The target, an XRE family transcriptional regulator from the Bacillus cereus group: MPENKIGNRIKEVRVDILDLRQEDFAKLINIAKSMISLYENGRRKPSRETVENISTISGVSADYIMGISDNKYQNEHNMPQSEKELLNTFNKVKLLPLEQQDKIREVIENILILIDLEKKS

The starting nanobody, numbered sequentially along the chain: QVQLQESGGGLVQAGGSLKLSCTASGLTSSSSPMGWFRQIARKKREFVASIIALISKTNYLDSVKGRFIISRDDAKNTLYLQMNSLKPEDTAVYYCAAGLNIMHIKRPEFYNYWGQGTQVTVSS

Backbone model:
């Protein structure tokens, strides 16, 4: 288990998703900048209200921030159309017998290998 | 429901200036993103500029940076785009947009409310 999963996810949201300084992030969710630092370093756990405020501002799922879920997006509206279409295809694959799922997974992995080889050549 | 109405488009000679306005009706928050997009016929909407008024954070398409200035008057609930040193390639329909959160503010699919657009034509 990650030692500071919540803090790491808060930092991911602020830096990687939102591209914000701590002071701007703090202003948007209406808390002191020092509290953002404490949350990100793992020295304090945010309240449920704070996590919900982050979720509302960022469009990232509160359960993701809390480390309960790996589903990053609050809803499908926040997901790019290409990801929605890929997710829909994946859900169809999940309904297939496991042998067919394995065959599809192997095809996808081979395509990813070919894509990586094209980048290196 | 937020409703957006653009104004200020028109015909202008290259090198000229226009100021677009976008009046919002309904609730908008100074923490919510607002932006301008533009569209040339049969192409995808292109990001032009965005603002998050509460933190004074602005972003610009590289080709308009230094020529265009986005601003917001919170008291009037109005978004502006000052367009200077206009070029023929700036010719497009300009759209005002507002989002519910600040995820992917340069991507049009992440904006929830849209105006009907205003035509800007820059003649050479």
């Amino acid at each position: 288990m990650p030692e500071n999963k919540i803090g790491n996810r808060i930092k991911e949201v602020r830096v990687d998703i939102l591209d914000l300084r701590q002071e701007d992030f703090a202003k948007l969710i209406n808390i002191a900048k020092s509290m953002i630092s404490l949350y990100e370093n793992g020295r304090r756990k945010p309240s449920r209200e704070t996590v919900e405020n982050i979720s509302t501002i960022s469009g990232v799922s509160a359960d993701y921030i809390m480390g309960i879920s790996d589903n990053k997006y609050q809803n499908e509206h926040n997901m790019p159309q290409s990801e929605k279409e890929l997710l829909n295809t994946f859900n169809k694959v999940k309904l297939l017998p496991l042998e067919q799922q394995d065959k599809i997974r192997e095809v996808i992995e081979n395509i990813l290998i070919l894509i990586d080889l094209e980048k290196k050549s | 429901q937020v409703q957006l109405q653009e104004s200020g488009g028109g015909l202008v000679q290259a090198g000229g200036s226009l100021k677009l306005s976008c009046t919002a009706s309904g609730l908008t928050s100074s923490s919510s993103p607002m932006g301008w997009f533009r569209q040339i016929a049969r192409k995808k909407r292109e990001f032009v500029a965005s603002i998050i008024a509460l933190i004074s954070k602005t972003n610009y398409l590289d080709s308009v940076k230094g020529r265009f200035i986005i601003s917001r008057d919170d008291a009037k609930n109005t978004l502006y785009l000052q367009m200077n040193s206009l070029k023929p390639e700036d010719t497009a329909v300009y759209y005002c947009a507002a989002g519910l959160n600040i995820m992917h503010i340069k991507r049009p699919e992440f904006y929830n409310y849209w105006g009907q657009g205003t035509q800007v034509t820059v003649s050479s």

Every structure and outcome here came from computational prediction, with nothing measured in an assay.

## Candidate 1

We begin with Ile102→Leu in the binder's CDR3. The isoleucine lay against target Leu18 and Ile57, sharing a backbone hydrogen bond with Ile57. The new complex was predicted to bind more tightly, and this became the working design. Leucine kept both Ile57 interactions but left Leu18, and two hydrogen bonds elsewhere disappeared, so the contacts did not explain the gain.

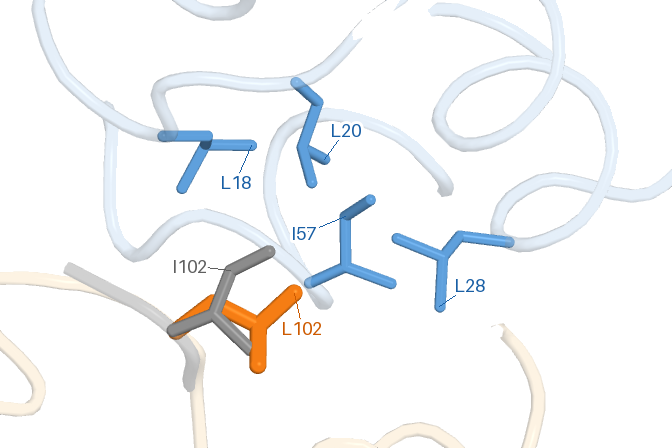
Ile102→Leu, with the old side chain gray, the new one orange, and target Leu18, Leu20, Leu28 and Ile57 blue. Only one of the repeated predictions is pictured each time, with dashes for its possible hydrogen bonds; only those that persist from model to model count as bonds in the text.

## Candidate 2

Asn101→Thr/Leu102→Ile/Pro108→Ala stayed within CDR3. Asn101 had rested along target Ile57 to Gly59, Leu102 held Ile57, and Pro108 had no lasting contact. In the prediction, the changes seemed to hurt. Threonine lost Gly59, while isoleucine regained Leu18. Restoring isoleucine may have contributed, given the first result.

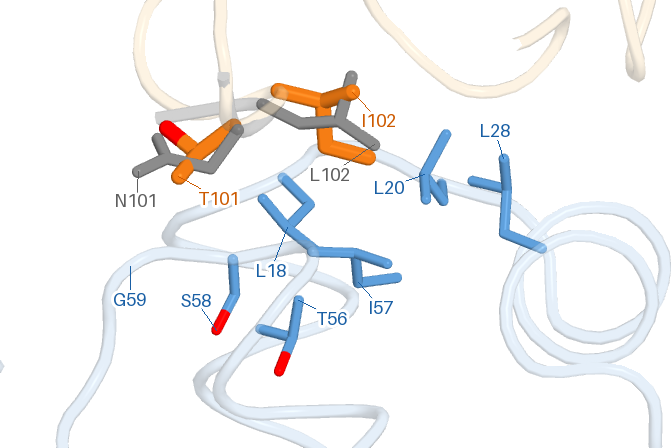
Asn101→Thr/Leu102→Ile beside target Leu18, Ile57, Ser58 and Gly59.

## Candidate 3

His104→Asn replaced a CDR3 ring that leaned on target Pro80. The modelled interface bound about as well, and histidine stayed. Asparagine only grazed target Asn78, suggesting that the Pro80 contact was worth little.

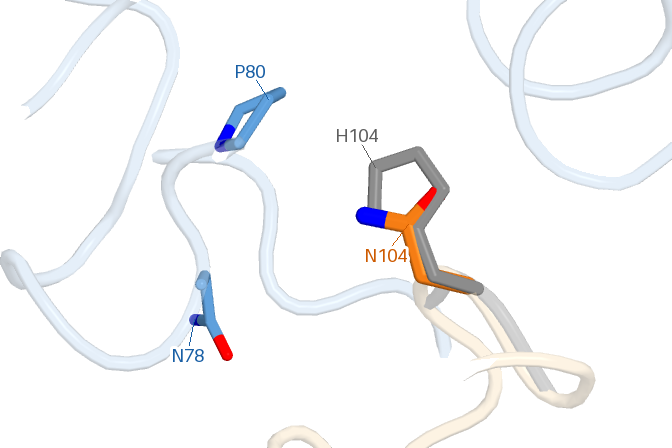
His104→Asn near target Asn78 and Pro80.

## Candidate 4

Ile55→Arg/Leu102→Met/His104→Val spanned two loops. In CDR2, Ile55 had covered target Asp24, Lys27 and Leu28, while Leu102 met Ile57 and His104 met Pro80. Carrying these changes, the nanobody was expected to be a far weaker binder. It could not be placed reliably on the target, leaving no contacts to interpret.

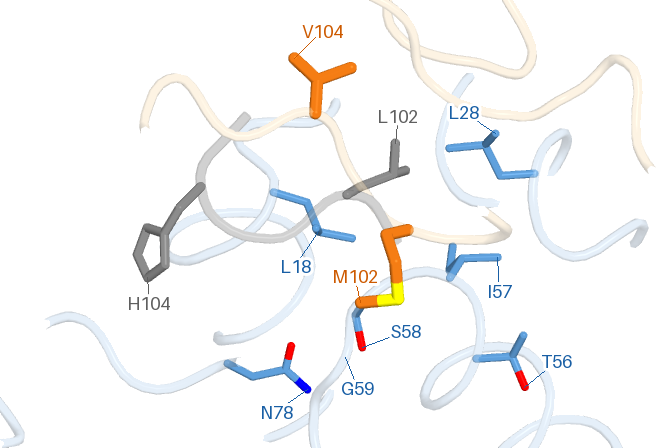
Leu102→Met/His104→Val, overlaid on the earlier pose, near target Leu28, Ile57 and Asn78.

## Candidate 5

Leu100→Ala/Asn101→Gly/Phe110→Leu shrank three CDR3 side chains. Leu100 had brushed target Thr56, Asn101 followed Ile57 to Gly59, and Phe110 met His77 and Asn78. The computed effect on binding was strongly unfavorable. Ala100 and Gly101 made no stable contact, Leu110 merely skimmed His77, and backbone bonds to target Lys27 and Ile57 vanished. Less packing and a more flexible loop may have loosened the fit.

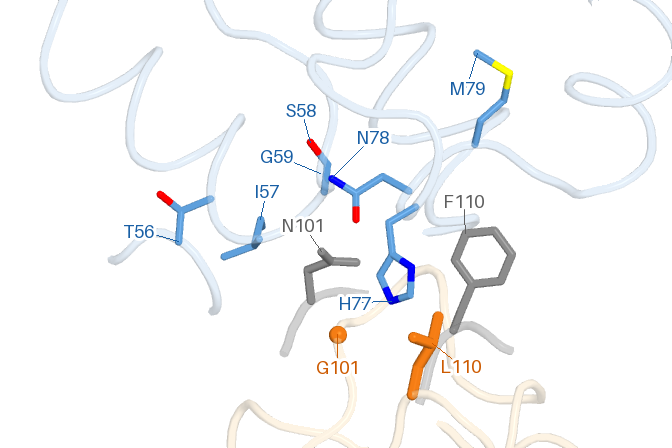
Asn101→Gly/Phe110→Leu with target Ile57 to Gly59, His77 and Asn78.

## Candidate 6

Ile52→Leu altered a CDR2 residue that only just reached target Leu28. The variant showed reduced predicted binding. Leucine grazed target Leu20 instead, and binder Leu54 and Lys57 lost their hydrogen bonds to Lys27 and Asp19, respectively. Isoleucine's shape probably helped position its neighbors.

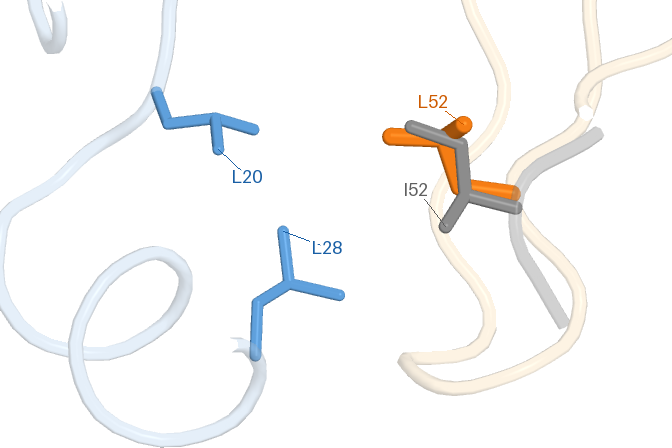
Ile52→Leu near target Leu20 and Leu28.

## Candidate 7

Next came Ser31→Glu/Ile55→Leu/Phe110→Leu. Ser31, in CDR1, had skimmed target Leu28; Ile55 covered Asp24, Lys27 and Leu28; and Phe110 met His77 and Asn78. The complex was predicted to bind far less tightly. Positions 31 and 55 kept their partners, Leu110 met Asn78 and Pro80, and hydrogen bonds were both gained and lost elsewhere. A charge beside nonpolar Leu28 may have been costly, but no clear cause emerged.

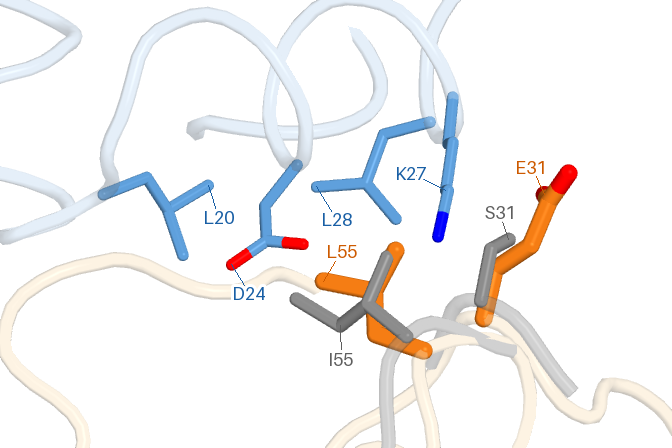
Ser31→Glu/Ile55→Leu with target Asp24, Lys27 and Leu28.

## Candidate 8

Ser30→Asp/Leu102→Val/Ile105→Pro changed the leucine holding target Ile57 and two residues without lasting contacts. The changes seemed to hurt modelled binding badly. Valine reached target Leu18, Leu28 and Ile57, proline brushed Ile17 and Leu18, and Asp30 stayed clear. However, binder Leu54 let go of Lys27 and Leu28, so a stiffer CDR3 may have settled at CDR2's expense.

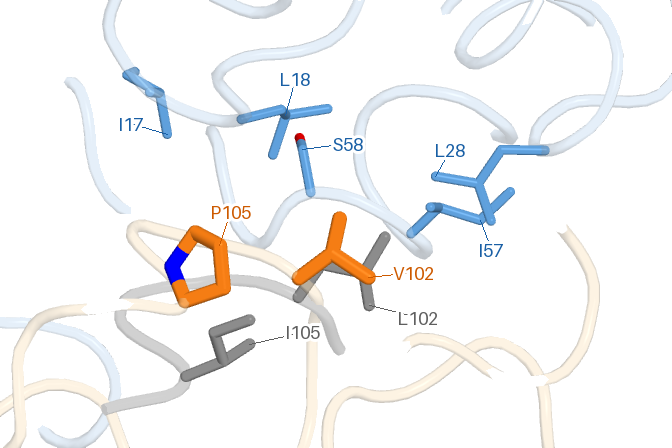
Leu102→Val/Ile105→Pro beside target Ile17, Leu18, Leu28 and Ile57.

## Candidate 9

In Asn101→Leu/His104→Gln/Glu109→Leu, the old residues had touched target Ile57 to Gly59, Pro80 and, faintly, His77, respectively. The computed interface bound far worse. The binder shifted: Leu101 kept only Gly59, Gln104 had no stable partner, and Leu109 met target Arg105. Binder Met103 lost Ser58, Gly59 and Asn78, which plausibly contributed.

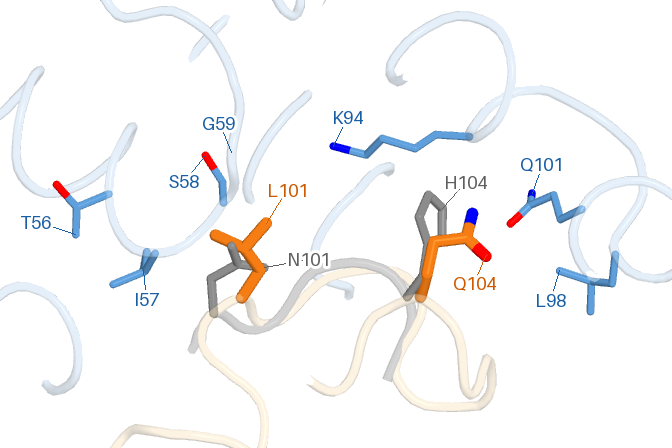
Asn101→Leu/His104→Gln, with the old binder overlaid on the new pose, showing target Thr56 to Gly59, Lys94 and Leu98.

## Candidate 10

Met103→Thr/His104→Tyr/Phe110→Val replaced a methionine nestled among target Ile17, Ser58, Gly59, Val60, Tyr73 and Asn78. His104 had met Pro80, and Phe110 had met His77 and Asn78. With these changes, the nanobody was expected to bind much more weakly. Threonine offered just a hydrogen bond to Ser58's backbone, and the other two made no lasting contact. A short polar side chain probably could not replace methionine's nonpolar reach, although that change was not tested alone.

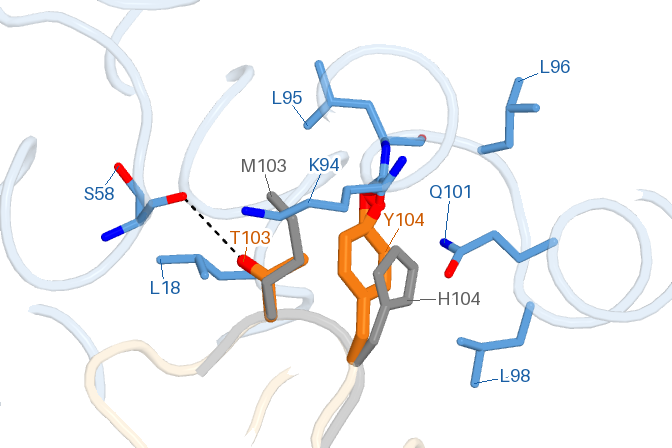
Met103→Thr/His104→Tyr, with the old binder overlaid on the new pose, showing target Leu18, Ser58, Lys94 and Leu98.

## Candidate 11

Ser31→Ile/Leu54→Lys/His104→Tyr involved all three loops. Ser31 had grazed target Leu28, Leu54 lay on Lys27 and Leu28 with a backbone bond to Lys27, and His104 met Pro80. The predicted effect was favorable for binding, and this became the working design.

Ile31 reached target Ile57, Lys54 kept only Leu28, and Tyr104 lay against Ile17, bonding backbone to backbone. Binder Asn101 also regained its hydrogen bond to Asn78. Covering two nonpolar isoleucines may have helped, but no single change could be credited. The Ile17 bond had also appeared in candidates 7 and 8, so it was not sufficient.

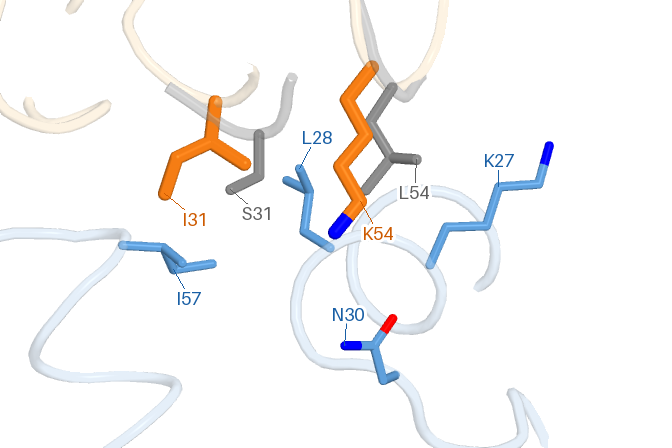
Ser31→Ile/Leu54→Lys with target Lys27, Leu28, Asn30 and Ile57.

## Candidate 12

Ser32→Arg/Pro33→Ala/Pro108→Ala replaced three residues without stable target contacts. The variant showed essentially unchanged predicted binding and was not kept. Arg32 reached target Ile57 as binder Ile31 lost it, perhaps an even trade.

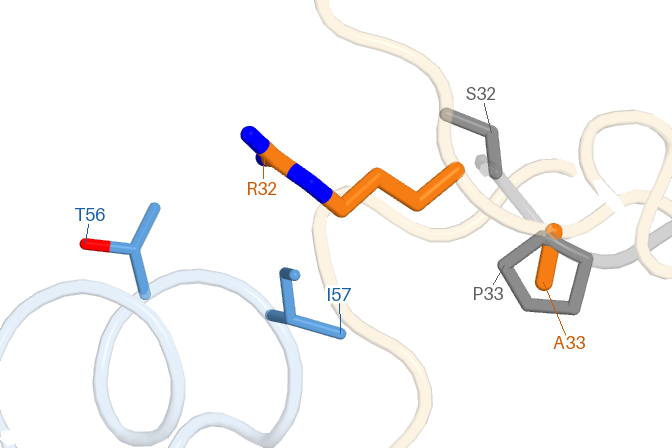
Ser32→Arg/Pro33→Ala near target Thr56 and Ile57.

## Candidate 13

Leu102→Ile was now tried alone. In this working design, leucine touched target Leu28 as well as Ile57, its backbone bonding partner. The complex was predicted to bind far less tightly. Isoleucine preserved the Ile57 interactions but exchanged Leu28 for Leu18. Since these side chains are isomers, shape was the likely cause: branching next to the backbone apparently suited this nonpolar patch less well.

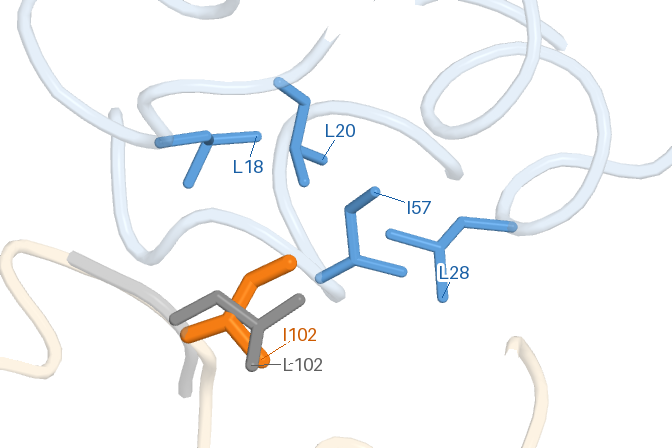
Leu102→Ile among target Leu18, Leu20, Leu28 and Ile57.

## Candidate 14

Before Lys54→Tyr/Ile55→Val/Asn101→Phe, Lys54 touched target Leu28, Ile55 covered Asp24, Lys27 and Leu28, and Asn101 lay on Ser58 and Gly59 while bonding to Asn78. The changes seemed to do little to computed binding and were not kept. Tyr54 met Lys27 and formed a backbone bond to it, while Val55 and Phe101 retained their predecessors' partners. New contacts may have offset the lost Asn78 hydrogen bond.

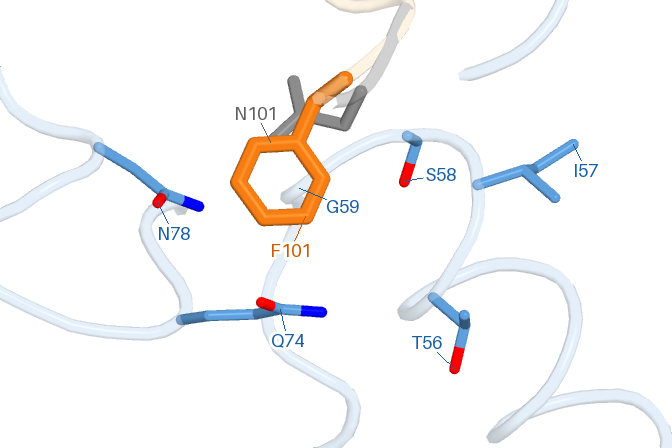
Asn101→Phe beside target Ser58, Gly59 and Asn78.

## Candidate 15

Lys54→Pro/Asn101→Gly/Tyr104→His replaced the lysine on target Leu28, the asparagine bridging Ser58, Gly59 and Asn78, and the tyrosine on Ile17. The modelled interface bound far worse. Pro54 and His104 preserved the old contacts, but Gly101 only brushed Ile57, and binder Met103 lost Ile17 and Val60. As in candidate 5, glycine may have loosened CDR3, though it was never tested alone.

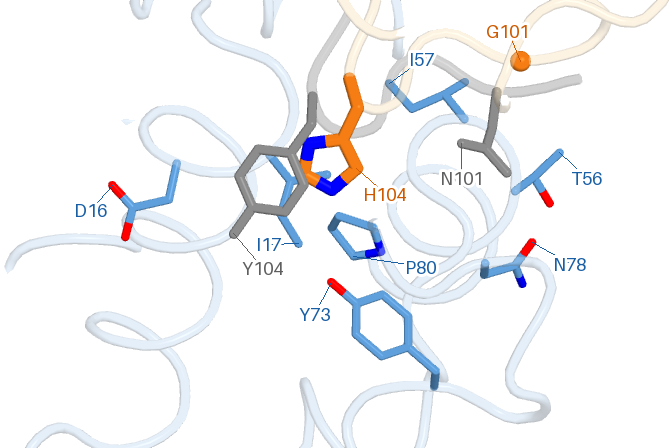
Asn101→Gly/Tyr104→His with target Ile17, Ile57, Asn78 and Pro80.

## What the predictions favored

The best design was candidate 11, carrying Ser31→Ile/Leu54→Lys/Ile102→Leu/His104→Tyr: QVQLQESGGGLVQAGGSLKLSCTASGLTSSISPMGWFRQIARKKREFVASIIAKISKTNYLDSVKGRFIISRDDAKNTLYLQMNSLKPEDTAVYYCAAGLNLMYIKRPEFYNYWGQGTQVTVSS

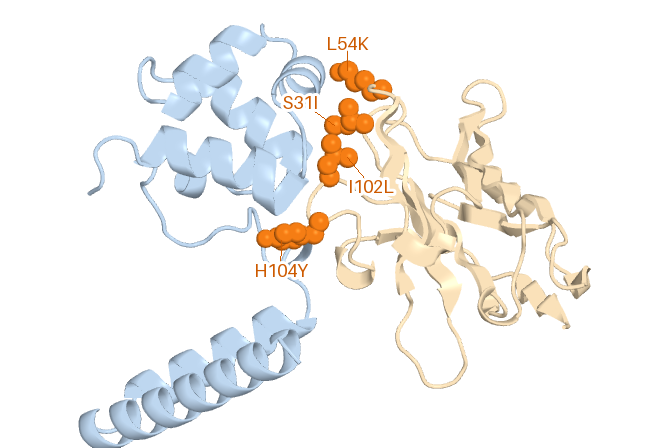
The whole complex, with the target pale blue, the binder pale orange, and side chains changed from the start as orange spheres.

It was predicted to bind far better than the starting nanobody, with moderate confidence in its interface.

CDR3 carried most of that interface. The predictions favored leucine at binder position 102, against target Leu28 and Ile57, and a long nonpolar methionine at 103, reaching Ile17, Val60 and Tyr73. Nonpolar Ile31, Lys54 and aromatic Tyr104 were favored as a group. Position 101 appeared to need a side chain spanning target Ser58, Gly59 and Asn78, as asparagine and phenylalanine did, while 55 accepted isoleucine or valine against the target helix bearing Lys27.

The clearest things to avoid, each tested alone, were isoleucine at 102 and leucine at 52. More tentatively, because they came only in combinations, the predictions disfavored glycine at 101, threonine at 103 and smaller aliphatic replacements for Phe110.